The surface this nanobody covers is a stretch of beta strand flanked by helices and loops, with leucines and isoleucines in the middle and charged side chains around them. It belongs to our target, a nucleotidyltransferase domain-containing protein from Sphingomonas solaris.

Here is the target: MLRRSPDPCAAVTFGAMCEQIKTAIAESLKSHPSVASAWGFGSFFRGEDYHDIDILVVIEATNGRLLDISRAIRTTLLRIEHTIGTSIDLIILTETEFESRPLRDMDQLVRITA

And here is the starting nanobody: QVQLQESGGGLVQAGGSLRLSCAASGRTFSDYAMGWFRQAPGKEREFVATVFARRDITVYADFVKGRFTLSRDNAKNMVYLQMNSLKPEDTAVYYCGAQRAGINSVILGEYNYWGQGTQVTVSS

Folding the sequences together gives this model.
Amino acid sequence: MLRRSPDPCAAVTFGAMCEQIKTAIAESLKSHPSVASAWGFGSFFRGEDYHDIDILVVIEATNGRLLDISRAIRTTLLRIEHTIGTSIDLIILTETEFESRPLRDMDQLVRITA
Amino acid sequence: QVQLQESGGGLVQAGGSLRLSCAASGRTFSDYAMGWFRQAPGKEREFVATVFARRDITVYADFVKGRFTLSRDNAKNMVYLQMNSLKPEDTAVYYCGAQRAGINSVILGEYNYWGQGTQVTVSS
């Protein structure tokens, strides 16, 4: 184990924990049909020292219950925090904002959802 | 609890520039996602730009197309919106808004604190 791969979830030692967390988040978000996609970013997904896990959730821009959906997603991810013992730093965008490529590292996002 | 005051609005010719300011008072400024919304007569308030809490991440509405730059000065508790290449369709009342601590989103209903608004009028 001399260096991490381009995808930190594919690294031999780190990847098992990373894949478990990705899977837990992806499974929990299946109950939210308005979620268009979810992405990992930040130090955890780069395989670096981290204090929290950075997650971006993209929801459908035309869904009429955006506030309720946002709150439900937060509640879901809060339960995952308790399970994994690490804070999740959550960003919620609609598809409209996501399409403008607002994050510095848009080409380095790790896809969580299919 | 956060209190917000906008300034810097006015009348400007198309192609011109304005810099809006939002002074925030209250608890730790960096704990709040801060942003700008605008509302033209007869239209709903729409998202313009936000800078997220505890992060140097800024999100812009698609119509901005690089013309506006949002910045935050945590030492002065200020958020600035630099608006360049202004167009008549940018005419609106611009509102500074803040979300509760721990929330980072672009959704209008997540903004709990609002200023009184500042008028921007762009003439052709």

Every structure and outcome you will meet is computed, and none is measured. Residues are numbered sequentially along each chain, without an antibody scheme. The binder makes contact mostly through CDR2 and CDR3, and each trial is built on and compared with the running best, initially the starting design.

We begin with I103V, in CDR3, and predicted affinity is about unchanged. The binder's Ile103 rests against target Arg74, which the shorter valine only grazes. Meanwhile binder Asn104 gains a hydrogen bond to target Asp89, perhaps offsetting the loss. We keep isoleucine.

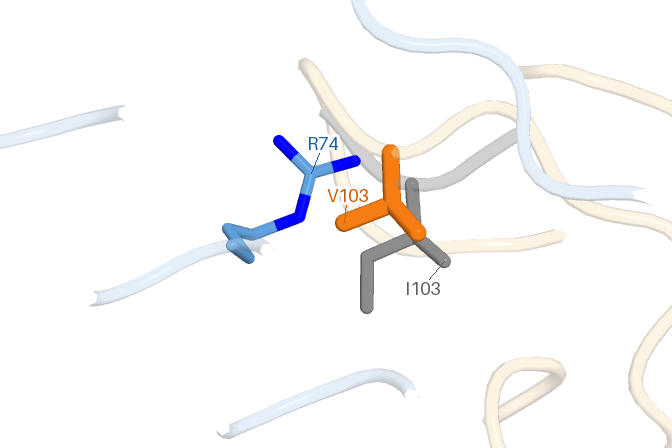
I103V beside target Arg74, with the old side chain gray, the new one orange and target residues blue. Dashes in these pictures mark polar contacts in a single prediction; only those that persist from model to model count as bonds in the text.

Next comes R55N+S105P, and predicted affinity is far lower. In CDR2, Arg55 forms salt bridges with target Asp52, Asp54 and Asp89, while in CDR3, Ser105 lies against target Ile92. The variant cannot be placed reliably. Asparagine removes a charge and proline constrains the backbone, so either could be responsible.

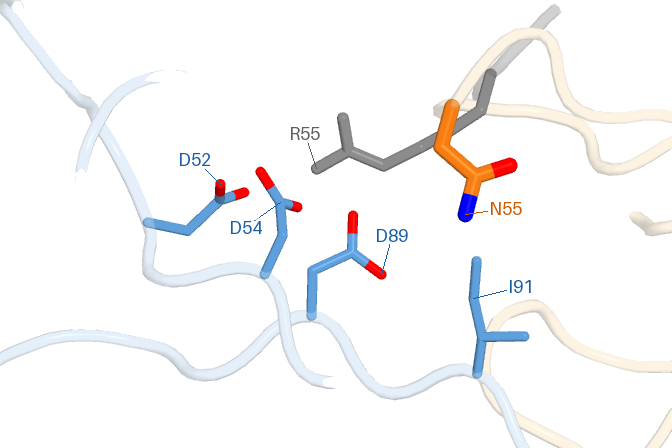
R55N laid onto the earlier pose, near target Asp52, Asp54 and Asp89.

S105G+E110P is computed to be strongly unfavorable, leaving no dependable binding geometry. Glycine removes the side chain that meets target Ile92. Proline replaces CDR3's Glu110, which touches target Leu67, hydrogen-bonds to Ser70 and pairs with Arg74 along a helix. We cannot separate the two effects.

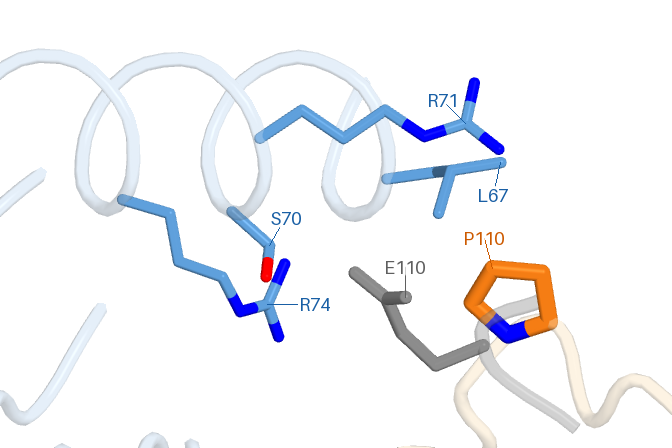
E110P laid onto the earlier pose, near target Leu67, Ser70 and Arg74.

With T58W+I107F, predicted affinity is much lower. Thr58 in CDR2 only brushes target Pro102, and Ile107 in CDR3 sits against target Leu66. Both mutations add bulk, but without a trustworthy structure we cannot say whether either one crowds the interface.

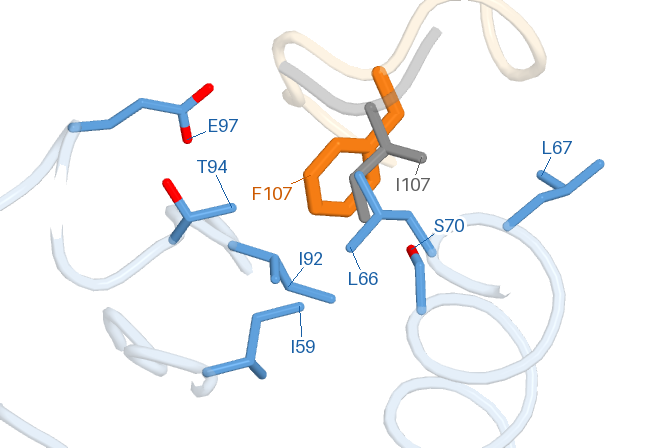
I107F among target residues including Leu66, Leu67 and Ile92.

Now take N104L, which is computed to be very unfavorable. The binder's Asn104 leans on target Ile91 and makes a backbone hydrogen bond with Ile92. Leucine could in principle keep both, yet its placement on the target is uncertain. Perhaps the asparagine side chain helps CDR3 hold the shape that backbone pairing needs.

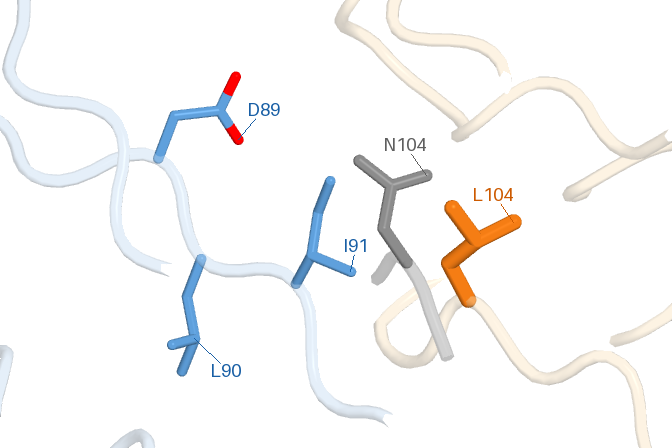
N104L beside target Asp89, Leu90 and Ile91.

For E110H, predicted affinity is far lower, and no clear pose emerges. Histidine lacks the negative charge that the binder's glutamate offers target Arg74, and its ring may not reach Ser70 in the same way. This single mutation suggests that glutamate suits the target's helix.

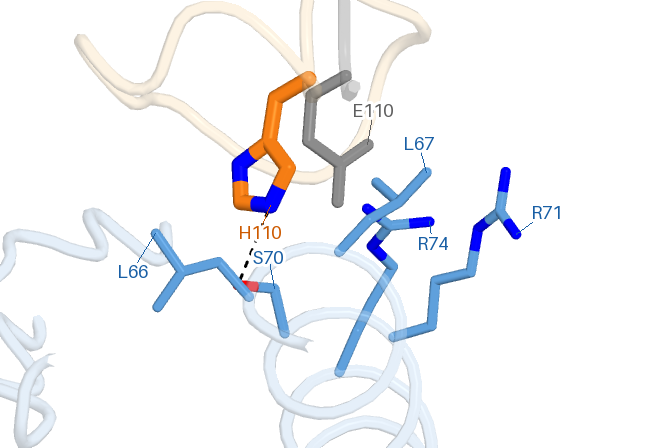
E110H facing target Leu67, Ser70 and Arg74.

I107T is computed to be highly unfavorable. It puts a smaller, polar side chain where the binder's isoleucine meets target Leu66, and the modelled complex becomes unreliable. Lost hydrophobic contact is a plausible reason.

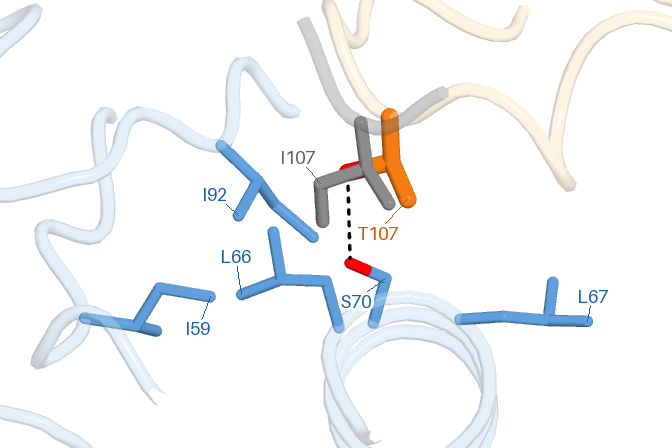
I107T near target Leu66, Leu67 and Ile92.

Back in CDR2, I57F leaves predicted affinity roughly where it was. The binder's Ile57 skims target Phe41, Ile91 and Leu103, whereas phenylalanine settles against target Ile91 and Asp105. However, binder Val59 loses its contact with target Pro102, so this looks like an even trade, and it is not carried forward.

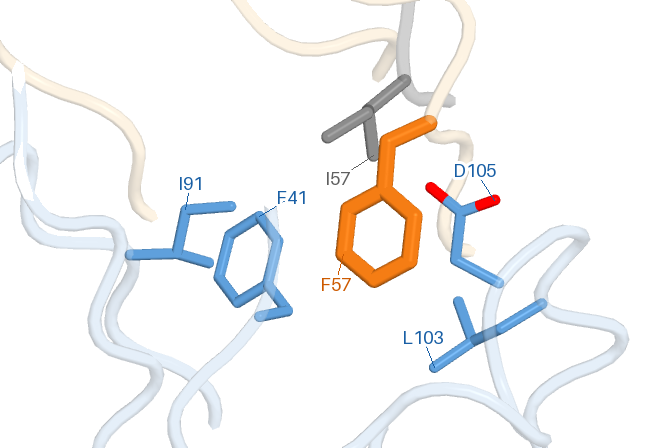
I57F with target Phe41, Ile91, Leu103 and Asp105.

G109W gives a much lower predicted affinity. Gly109 in CDR3 lies just within reach of target Leu67, and the tryptophan variant finds no convincing pose. There may be too little room for the ring, or the loop may need glycine's backbone freedom.

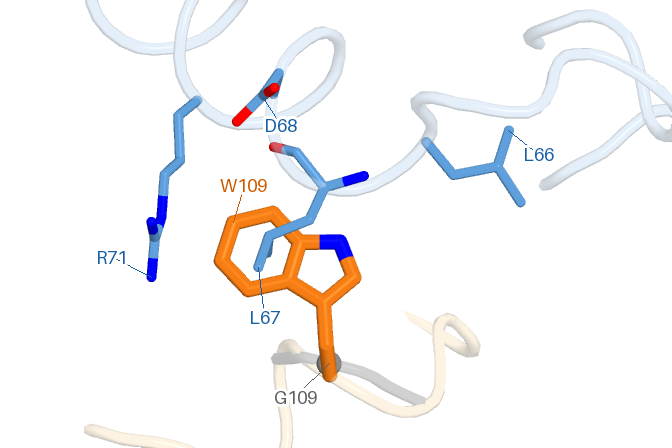
G109W laid onto the earlier pose, near target Leu66, Leu67, Asp68 and Arg71.

What about I107W? It is computed to be about neutral. Where the binder's isoleucine meets target Leu66, tryptophan also reaches target Ile59, Ser70, Ile92, Leu93, Thr94 and Glu97, hydrogen-bonding to the last. The pose shifts, and some other contacts form, but binder Val59 loses target Leu93 and Glu97, and binder Val106 loses Leu93 too. Gains and losses may cancel. So a large side chain can fit here, although the starting design remains the running best.

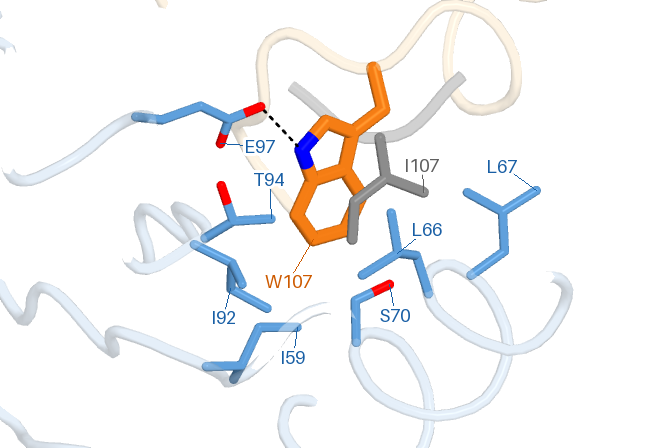
I107W among target residues including Leu66, Ile92 and Glu97.

With I103Y+S105T, predicted affinity is higher. The binder's Tyr103 still lies against target Arg74, and its Thr105 against target Ile92, while its Glu110 loses the salt bridge to Arg74. An aromatic ring can stack on arginine, and threonine offers isoleucine an extra methyl group, but neither mutation can take the credit alone. Both enter the running best.

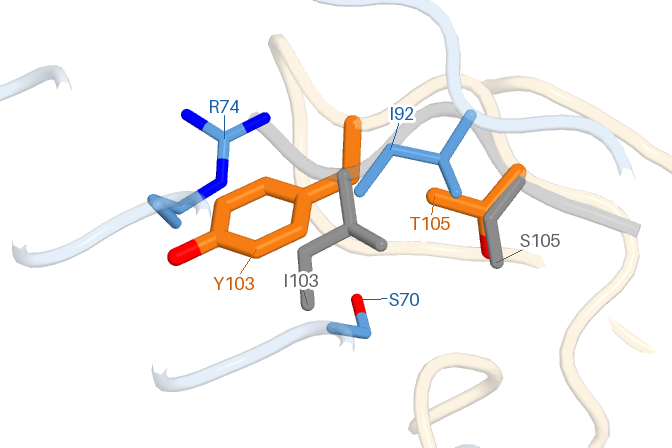
I103Y+S105T beside target Ser70, Arg74 and Ile92.

On that background, V59P is computed to be favorable. Proline keeps valine's contacts with target Leu93, Glu97 and Pro102, and binder Ile57 now meets Pro102 as well. The ring may steady this end of CDR2 in a shape that fits. We carry it forward.

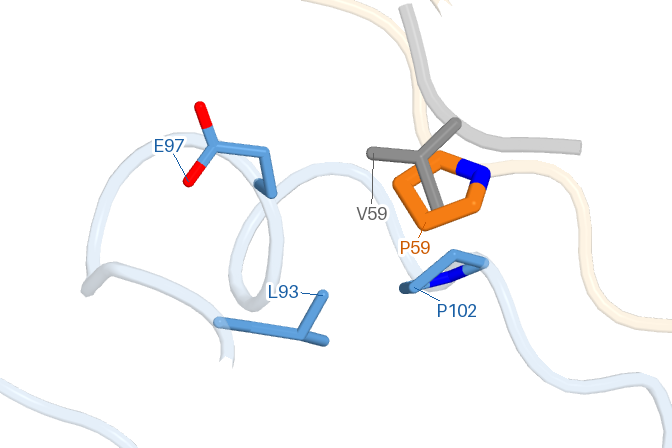
V59P against target Leu93, Glu97 and Pro102.

Then comes R55K, and predicted affinity is higher. In the running best, the binder's Arg55 forms salt bridges with target Asp54 and Asp89, and lysine keeps both. A positive charge suits this acidic patch, but the contacts do not explain why lysine is preferred. It joins the running best.

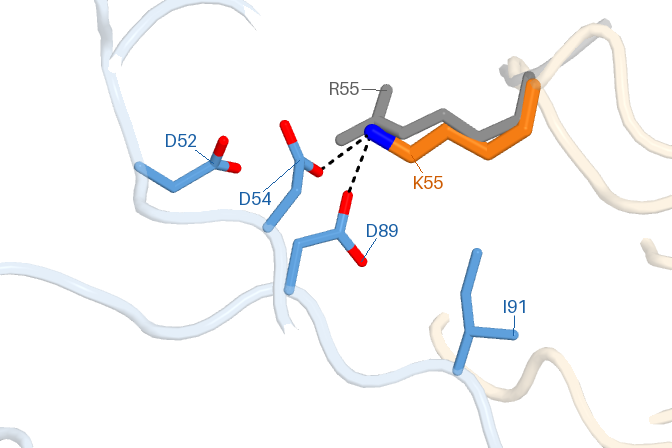
R55K near target Asp52, Asp54 and Asp89.

Y103D is computed to be strongly unfavorable. The binder's tyrosine rests on target Arg74, whereas aspartate makes no lasting target contact and the nanobody adopts a different pose. You might expect an acid to pair with arginine, but isoleucine, valine and tyrosine are all accommodated here, which suggests that nonpolar surface matters more. Tyrosine stays.

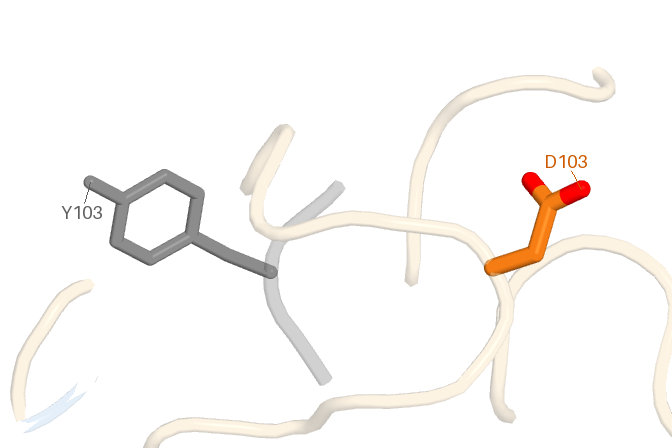
Y103D with the old binder laid onto the new pose, and no target residue close enough to draw.

For D56T+V106I, predicted affinity is far lower, and the binding arrangement is unresolved. Asp56 in CDR2 forms a salt bridge with target Arg104, which threonine cannot do. Val106 in CDR3 makes a backbone hydrogen bond with target Ile92 and fits against Leu93 and Glu97. Either mutation could matter.

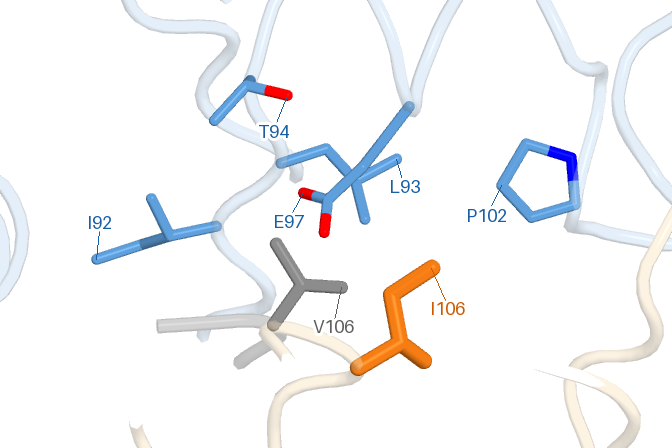
V106I, from the paired mutations, near target Ile92, Leu93, Glu97 and Pro102.

V106I by itself is computed to be very unfavorable. Isoleucine still touches target Leu93 and Glu97, but the backbone bond to target Ile92 disappears, as does binder Glu110's hydrogen bond to target Ser70. One extra carbon may push CDR3 out of alignment. This mutation could account for the previous trial, so the effect of D56T remains unknown.

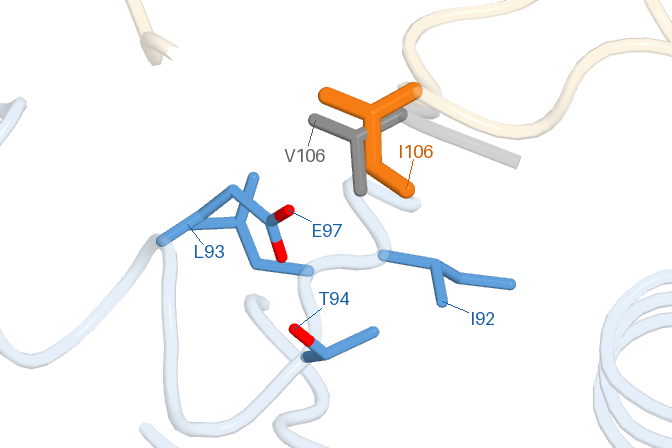
V106I alone, beside target Ile92, Leu93, Thr94 and Glu97.

The best design overall is therefore R55K+V59P+I103Y+S105T, with a predicted affinity far higher than at the start and a confidently modelled interface.

Here is its sequence: QVQLQESGGGLVQAGGSLRLSCAASGRTFSDYAMGWFRQAPGKEREFVATVFARKDITPYADFVKGRFTLSRDNAKNMVYLQMNSLKPEDTAVYYCGAQRAGYNTVILGEYNYWGQGTQVTVSS

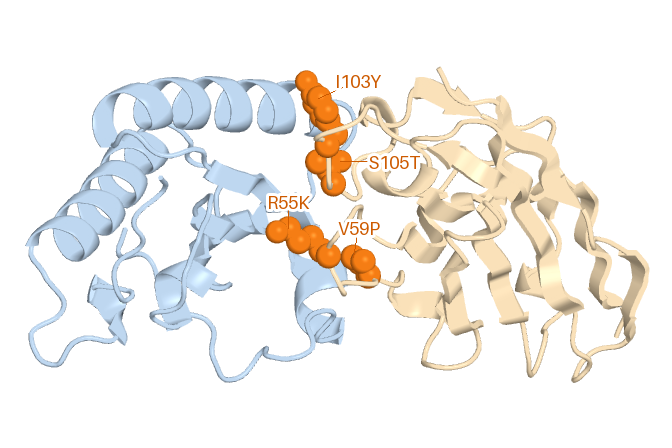
The whole final complex, with the target pale blue, the binder pale orange and the side chains that differ from the start as orange spheres.

So what does this target want? In CDR2, the predictions favor a positive residue at 55, preferably lysine, facing target Asp54 and Asp89, and proline at 59 against target Leu93, Glu97 and Pro102. Between them, binder Asp56 pairs with target Arg104, and binder Ile57 supplies hydrophobic contact.

In CDR3, they favor keeping Asn104 and Val106, whose backbones bond to target Ile92, with tyrosine at 103 and threonine at 105 taken as a pair. Facing the target's helix, they favor a hydrophobic residue at binder position 107, where isoleucine suffices, along with glycine at 109 and glutamate at 110.

They count against aspartate at 103, leucine at 104, isoleucine at 106, threonine at 107, tryptophan at 109 and histidine at 110. Take particular care where the two backbones pair, because even a conservative mutation there can leave predicted affinity far lower.